The target is an AlpA family phage regulatory protein from Pseudohongiella sp.: MNQSTPIHLLRMPDVTKRMGVSKATIYNMINEGTFPPPVKLGERTSVFPEHEVAKLQTAIIAGASNEEVKQIVISIQETRKFGH

The starting design is a 94-residue minibinder: SPEEEELEFSKEIRNQIDFHVEMYYDMKEDKKEAKRARRRARAAGGRGDDDDDDAGEIDEEAFIDNAANYLIRNMGVSPSSYERLRRILRFRLS

In silico complex, binder last:
Amino acid sequence: MNQSTPIHLLRMPDVTKRMGVSKATIYNMINEGTFPPPVKLGERTSVFPEHEVAKLQTAIIAGASNEEVKQIVISIQETRKFGH
Amino acid sequence: SPEEEELEFSKEIRNQIDFHVEMYYDMKEDKKEAKRARRRARAAGGRGDDDDDDAGEIDEEAFIDNAANYLIRNMGVSPSSYERLRRILRFRLS
């Protein structure tokens, strides 16, 4: 795996601001499979890779259906496995 | 027991169960804080809403169903485990 692009990690307040929705909405989306789950950096710290949030944002703005968003989330999670 | 059933899953699956449980309780805590904030606003002389904050309670069974389906759809758990996952989740949320 070759990765040269810097990765920004966002905390929940940054995600809610980026997405324009509440924390509860983000949690409901994660629970429904329409938003990727956070990455745990330690016992108390959960973060979201910025490029994943941007990808979801772009898709939603372009009018992706709920099922299309779920497939994008699955693809993101698969990419996490290969990006180790 | 639900505890024993949970241990049969991989660590990756158990971590996701932990995360969904954490989400549930964080959402519950946020609702309690919103209720306290409305109560404070009423006490400060506002003509606040008299409605019971319990009207916005989390639908536990819907949450459990969504989490179980997430584990099957997104984490590759066998659909035959659906009821086992629901038992585990219900126990963890009790």

The site centers on a target helix carrying K23, A24, Y27, N28, I30, N31 and E32. Beside it lie a loop with G33, P37 and P38 and another helix presenting E67, K70, I74 and Q77. The binder lays its second helix along the target's K23, Y27 and I30, while its third runs from the target's N31 across to Q77. All the structures here are computed, not measured, and so is every verdict on whether an edit strengthens, weakens or preserves binding. Each trial edits the best design so far, which I call the parent sequence.

The first trial is M23L. In the binder's second helix, M23 rests against the target's Y27, I30 and N31. Compared with the parent sequence, the variant is predicted to bind more strongly, and the edit is kept. Leucine touches the same residues, so the likely advantage is that it covers this largely nonpolar patch with less flexibility to give up. The surroundings adjust too: binder F19 reaches target P37, and binder D30 settles against target K23 and Y27, while binder H20 loses hold of target N31 and binder D26 loses its salt bridge to target K23.

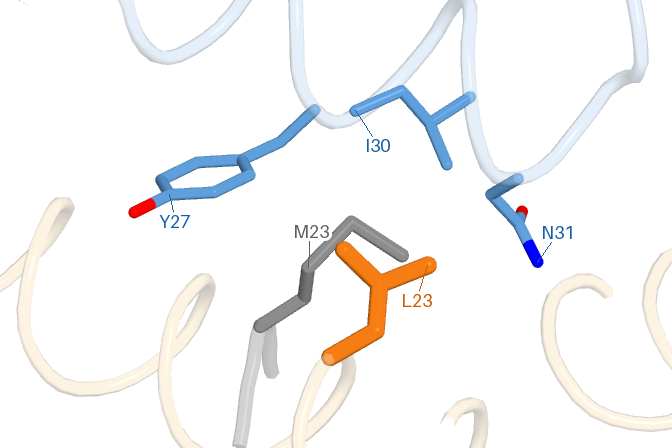
M23L beside the target's Y27, I30 and N31, with the old side chain gray, the new one orange and target residues blue. Here and below, any dashes link polar atoms that lie close in one sampled model; the text follows the consensus of the predictions, so the two can differ.

Trial 2, L23D, replaces that leucine, still seated on the target's Y27, I30 and N31. The edit strongly disfavors predicted binding, and no reliable complex emerges. Aspartate is about leucine's shape, but burying a carboxylate against an aromatic ring and an isoleucine probably costs hydration that nothing there repays.

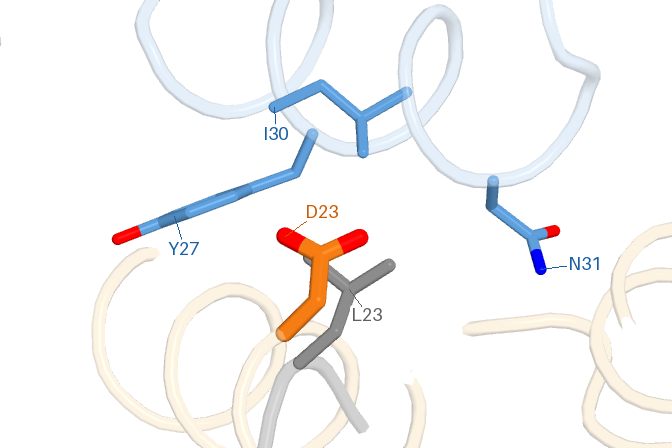
L23D overlaid on the parent's pose, with the target's Y27, I30 and N31.

Trial 3 pairs D30T with Y70K. Binder D30 lies against target Y27 and K23, forming a salt bridge with the lysine, and binder Y70, in the third helix, touches target G33 and hydrogen-bonds to Q77. With both applied, binding is expected to be greatly reduced. T30 touches target K23 and A24 but not Y27, and the new lysine bonds to the backbone of target N31 instead of Q77. Binder E33 picks up target K23, but binder F63 and N66 lose contacts with target N31, and binder E12 loses a salt bridge to target K81. Either edit could be responsible for this reshuffling.

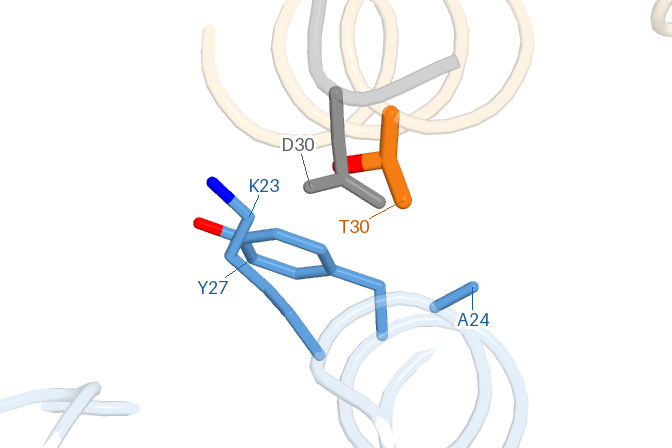
D30T with the target's K23, A24 and Y27.

Trial 4 is A67I, at a third-helix alanine that only grazes the target's N31. When it enters the parent sequence, predicted binding declines sharply, leaving no trustworthy pose. A bulky, wholly nonpolar side chain may crowd the asparagine while offering its amide no partner.

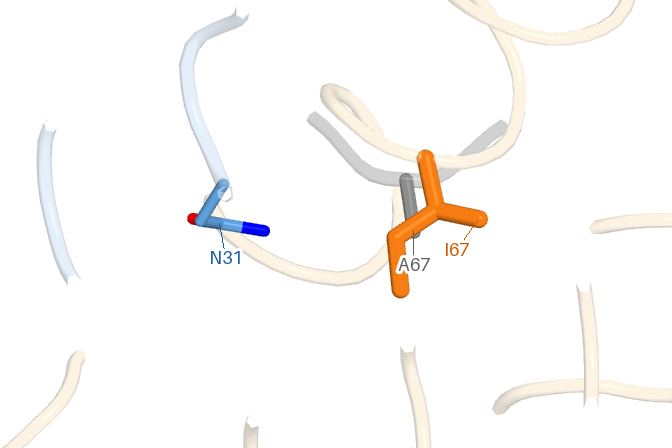
A67I overlaid on the parent's pose, next to the target's N31.

Trial 5 combines E22N and D30R in the second helix. Binder E22 forms a salt bridge with target K40, and binder D30 has its own with target K23, beside Y27. The pair comes out far weaker than the parent sequence in predicted binding, with no dependable placement. Both edits remove an acid facing a lysine, and arginine would add a like charge near target K23, but their effects cannot be separated.

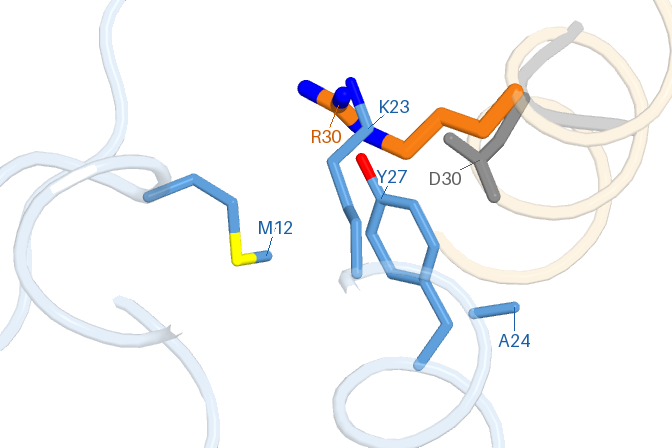
D30R overlaid on the parent's pose, with the target's M12, K23, A24 and Y27.

Trial 6 makes E22H and F63V. The glutamate is the partner of target K40, and binder F63, in the third helix, leans on target N31 and shares a backbone hydrogen bond with it. Together the edits heavily disfavor modelled binding, and the binder finds no convincing position. Histidine would not replace the negative charge, and valine would cover less than the phenyl ring. Either loss might be enough.

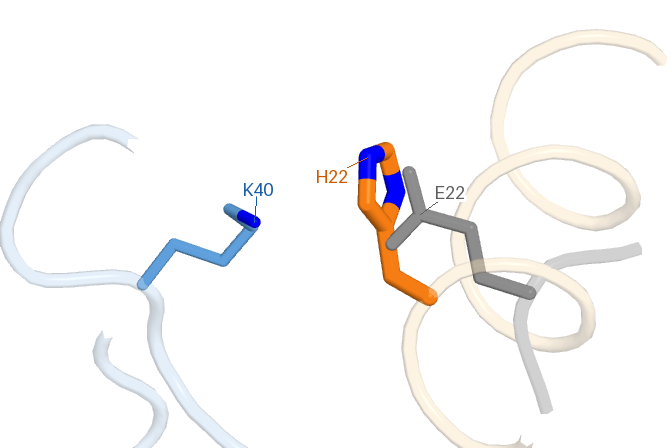
E22H with the target's K40.

Trial 7 is N66S. Binder N66 hydrogen-bonds to target N31 and sits against both it and E32. With serine there, binding is predicted to be much reduced, and the complex is too uncertain to read. Serine is still polar, but is probably too short to fill the space or make the same bond.

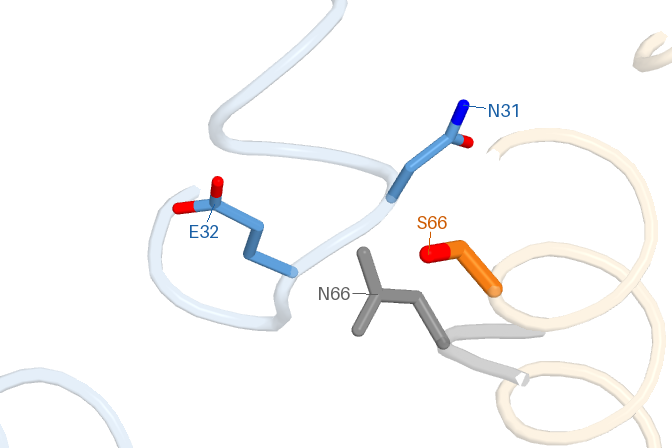
N66S with the target's N31 and E32.

Trial 8 tests F63H, replacing the ring that leans on target N31 beside the backbone hydrogen bond. On its introduction, computed binding falls steeply, again without a credible pose. A backbone bond needs no particular side chain, so I suspect the large hydrophobic ring matters, whether for covering the target or for holding the binder's helices together. Histidine here and valine in trial 6 would both supply less of that.

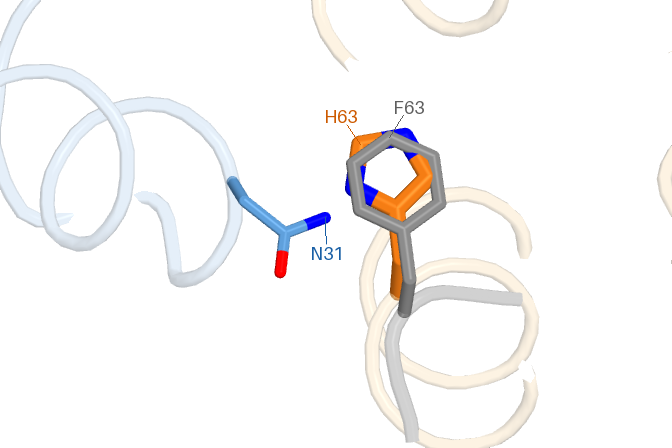
F63H overlaid on the parent's pose, next to the target's N31.

Trial 9 is M75W, at a third-helix methionine that just brushes the target's Q77. Against the parent sequence, predicted binding is far weaker, and no pose can be trusted. So slight a contact does not explain the result, though the indole may be too large for the interface edge or the binder's own fold.

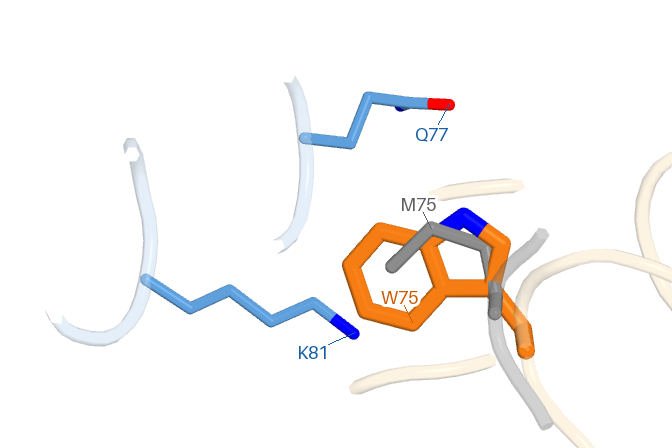
M75W with the target's Q77 and K81.

Trial 10 brings together N15Q and D30L. Binder N15, in the second helix, has no lasting target contact, while D30 still touches target Y27 and pairs with K23. The combination favors predicted binding, and both edits are carried forward. Q15 stays clear of the target. L30 gives up the salt bridge and lies across the target's K23, A24 and Y27, suggesting that the lysine's hydrocarbon stem, the alanine and the ring make a useful nonpolar shelf. The threonine tried earlier missed the ring, and arginine would bring a charge. Leucine is the likelier contributor, though no variant separates it from N15Q.

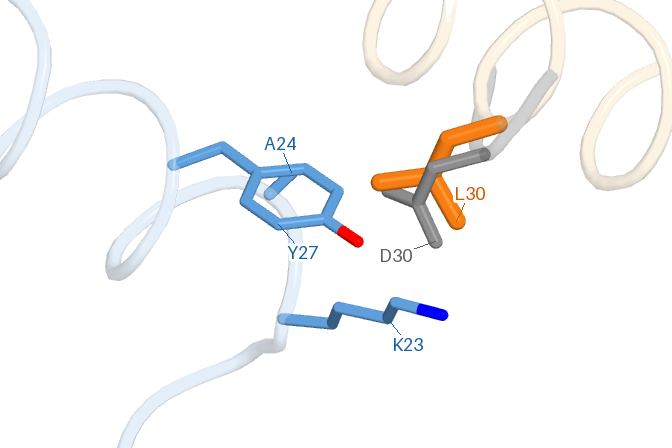
D30L with the target's K23, A24 and Y27.

Trial 11 is G76R, in the binder loop after the third helix, where the glycine makes no regular contact with the target. With it applied, predicted binding is roughly maintained, and the parent sequence stands. The arginine does form a salt bridge with target E78, but an exposed ion pair at the rim probably earns little in competition with water.

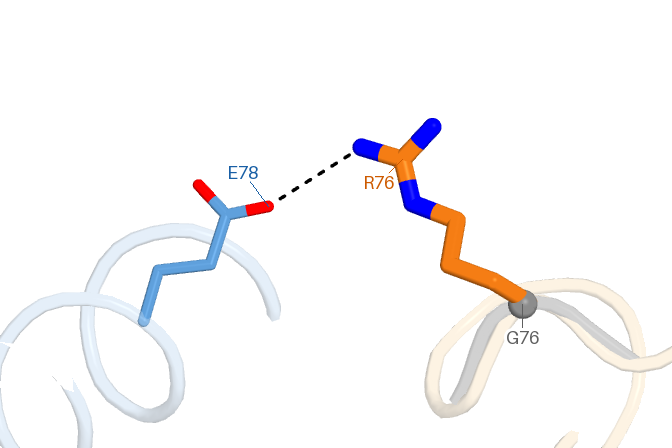
G76R with the target's E78.

Trial 12 makes Y70R and N74V. Both third-helix residues hydrogen-bond to target Q77, and binder N74 also rests on target I74. Once the pair is introduced, predicted binding drops drastically and no reliable arrangement remains. Valine has no side-chain group to bond to Q77, and arginine trades a ring for a flexible positive charge, so this end of the interface plausibly loses its anchoring. The blame cannot be divided.

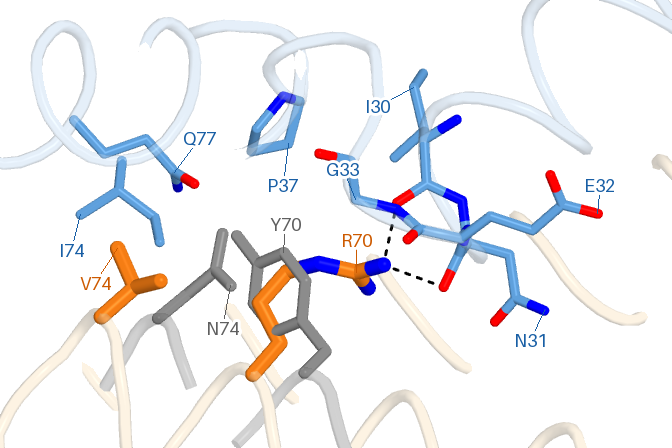
Y70R and N74V with the target's I30, N31, E32, G33, P37, I74 and Q77.

Trial 13 is D51E with D54Q, both in the binder's long acidic loop and neither in steady touch with the target. The variant and the parent sequence are about equivalent in predicted binding, and neither edit is adopted. The new side chains also stay off the target, as fits a loop that is probably out in solvent.

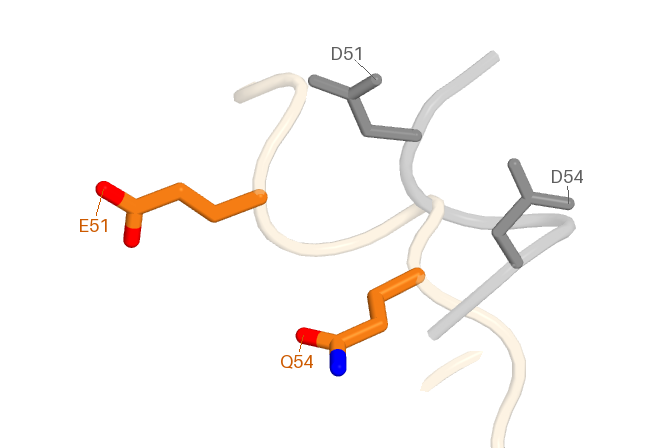
D51E and D54Q, with no target residue near enough to draw.

Trial 14 couples D51E with A67T. The loop aspartate is away from the target, and the alanine barely reaches target N31. Applied to the parent sequence, the pair favors computed binding, and both edits are retained. E51 remains out of contact, but T67 hydrogen-bonds to target N31, and binder H20 regains its bond and packing there. Binder F63 and N66 lose their hydrogen bonds to that residue while still touching it. Threonine is branched like the isoleucine of trial 4, but it is smaller and offers a hydroxyl to the amide. That is the likely source of the gain, since D51E showed no benefit alongside D54Q, although A67T is never tested alone.

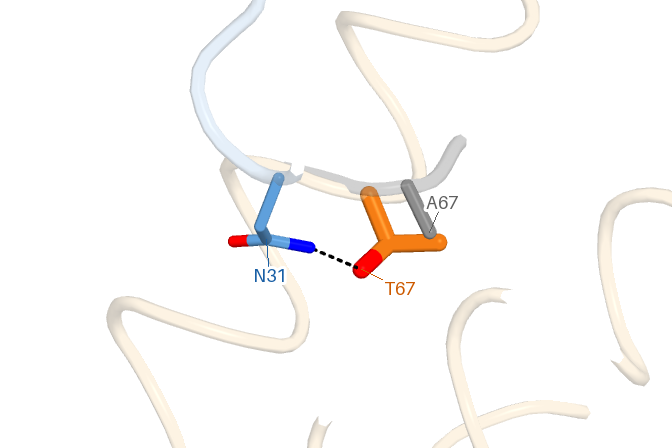
A67T with the target's N31.

Trial 15 applies Y70R and N74V to this updated parent sequence. Binder Y70 touches target G33, binder N74 touches target I74, and both bond to target Q77. With the pair in place, binding is again expected to be severely reduced, with no believable pose. The new bonds around target N31 apparently cannot make up for disturbing this part of the site.

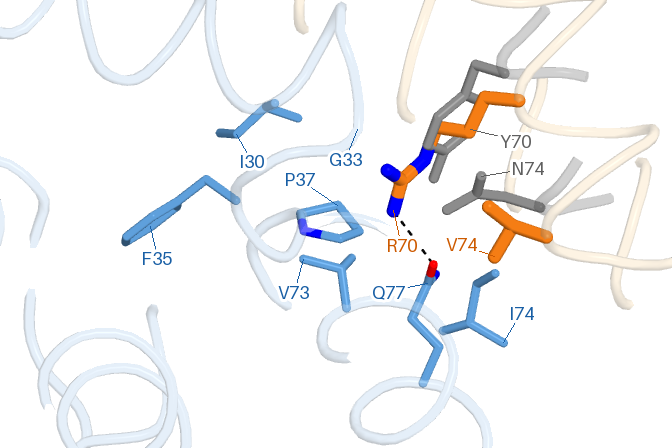
Y70R and N74V with the target's I30, G33, F35, P37, V73, I74 and Q77.

Trial 16 is Y82Q, in the binder's fourth helix, where the tyrosine has no consistent target contact. When it is introduced, predicted binding declines, and the edit is dropped. Glutamine makes no contact either, so the interface offers no explanation; the ring may help support the binder's fold.

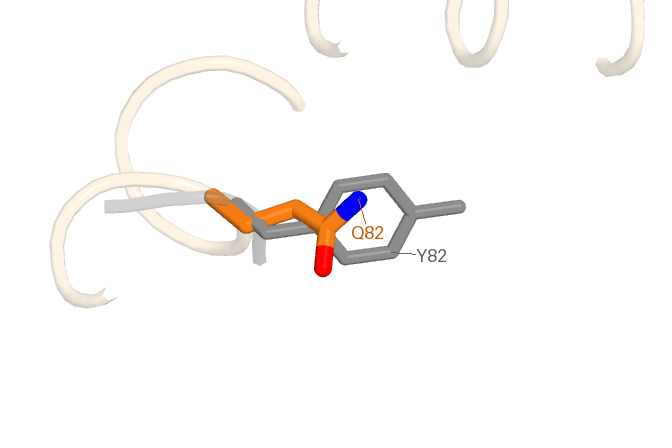
Y82Q, with no target residue near enough to draw.

Trial 17 is E60V, at a third-helix glutamate that does not engage the target. Set against the parent sequence, predicted binding is about the same, and the edit is not taken up. Valine also stays clear, so the charge here appears to matter little.

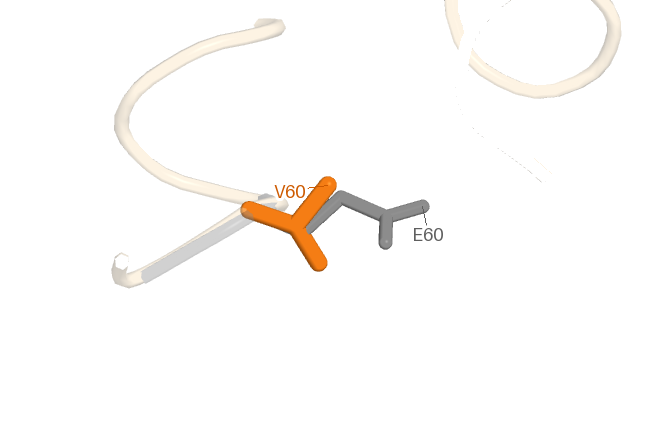
E60V, with no target residue near enough to draw.

The best design overall comes from trial 14 and carries N15Q, M23L, D30L, D51E and A67T. It is predicted to bind far better than the start, through a confidently modelled interface.

Its sequence is: SPEEEELEFSKEIRQQIDFHVELYYDMKELKKEAKRARRRARAAGGRGDDEDDDAGEIDEEAFIDNTANYLIRNMGVSPSSYERLRRILRFRLS

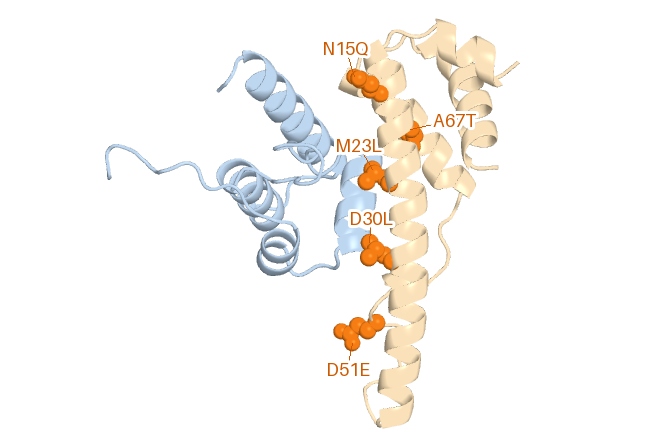
The final complex, with the target pale blue, the binder pale orange and the side chains that differ from the start as orange spheres.

For this target, the predictions favor a nonpolar stripe along the binder's second helix. Leucine at 23 covers the target's Y27, I30 and N31, and leucine at 30 covers its K23, A24 and Y27. Binder F19 extends the stripe onto target I30, P37 and P38, and binder D26 and M27 also lie against target Y27. Around target N31 they favor a close-fitting mix: hydrogen bonds from binder H20 and a small hydroxyl side chain at 67, with packing from a phenyl ring at 63 and an asparagine at 66. At the far end, they favor keeping binder Y70 and N74 as partners for target Q77. Binder R73 pairs with target E67 there, but is untested.

The predictions argue against an acid at binder position 23, a bulky hydrophobe at 67, tryptophan at 75, smaller side chains at 63 or 66, and glutamine for Y82. Binder E22 is safest left alone, though it is only ever changed alongside another edit. An added salt bridge at the rim and the edits to the acidic loop or position 60 show no clear computed benefit by themselves.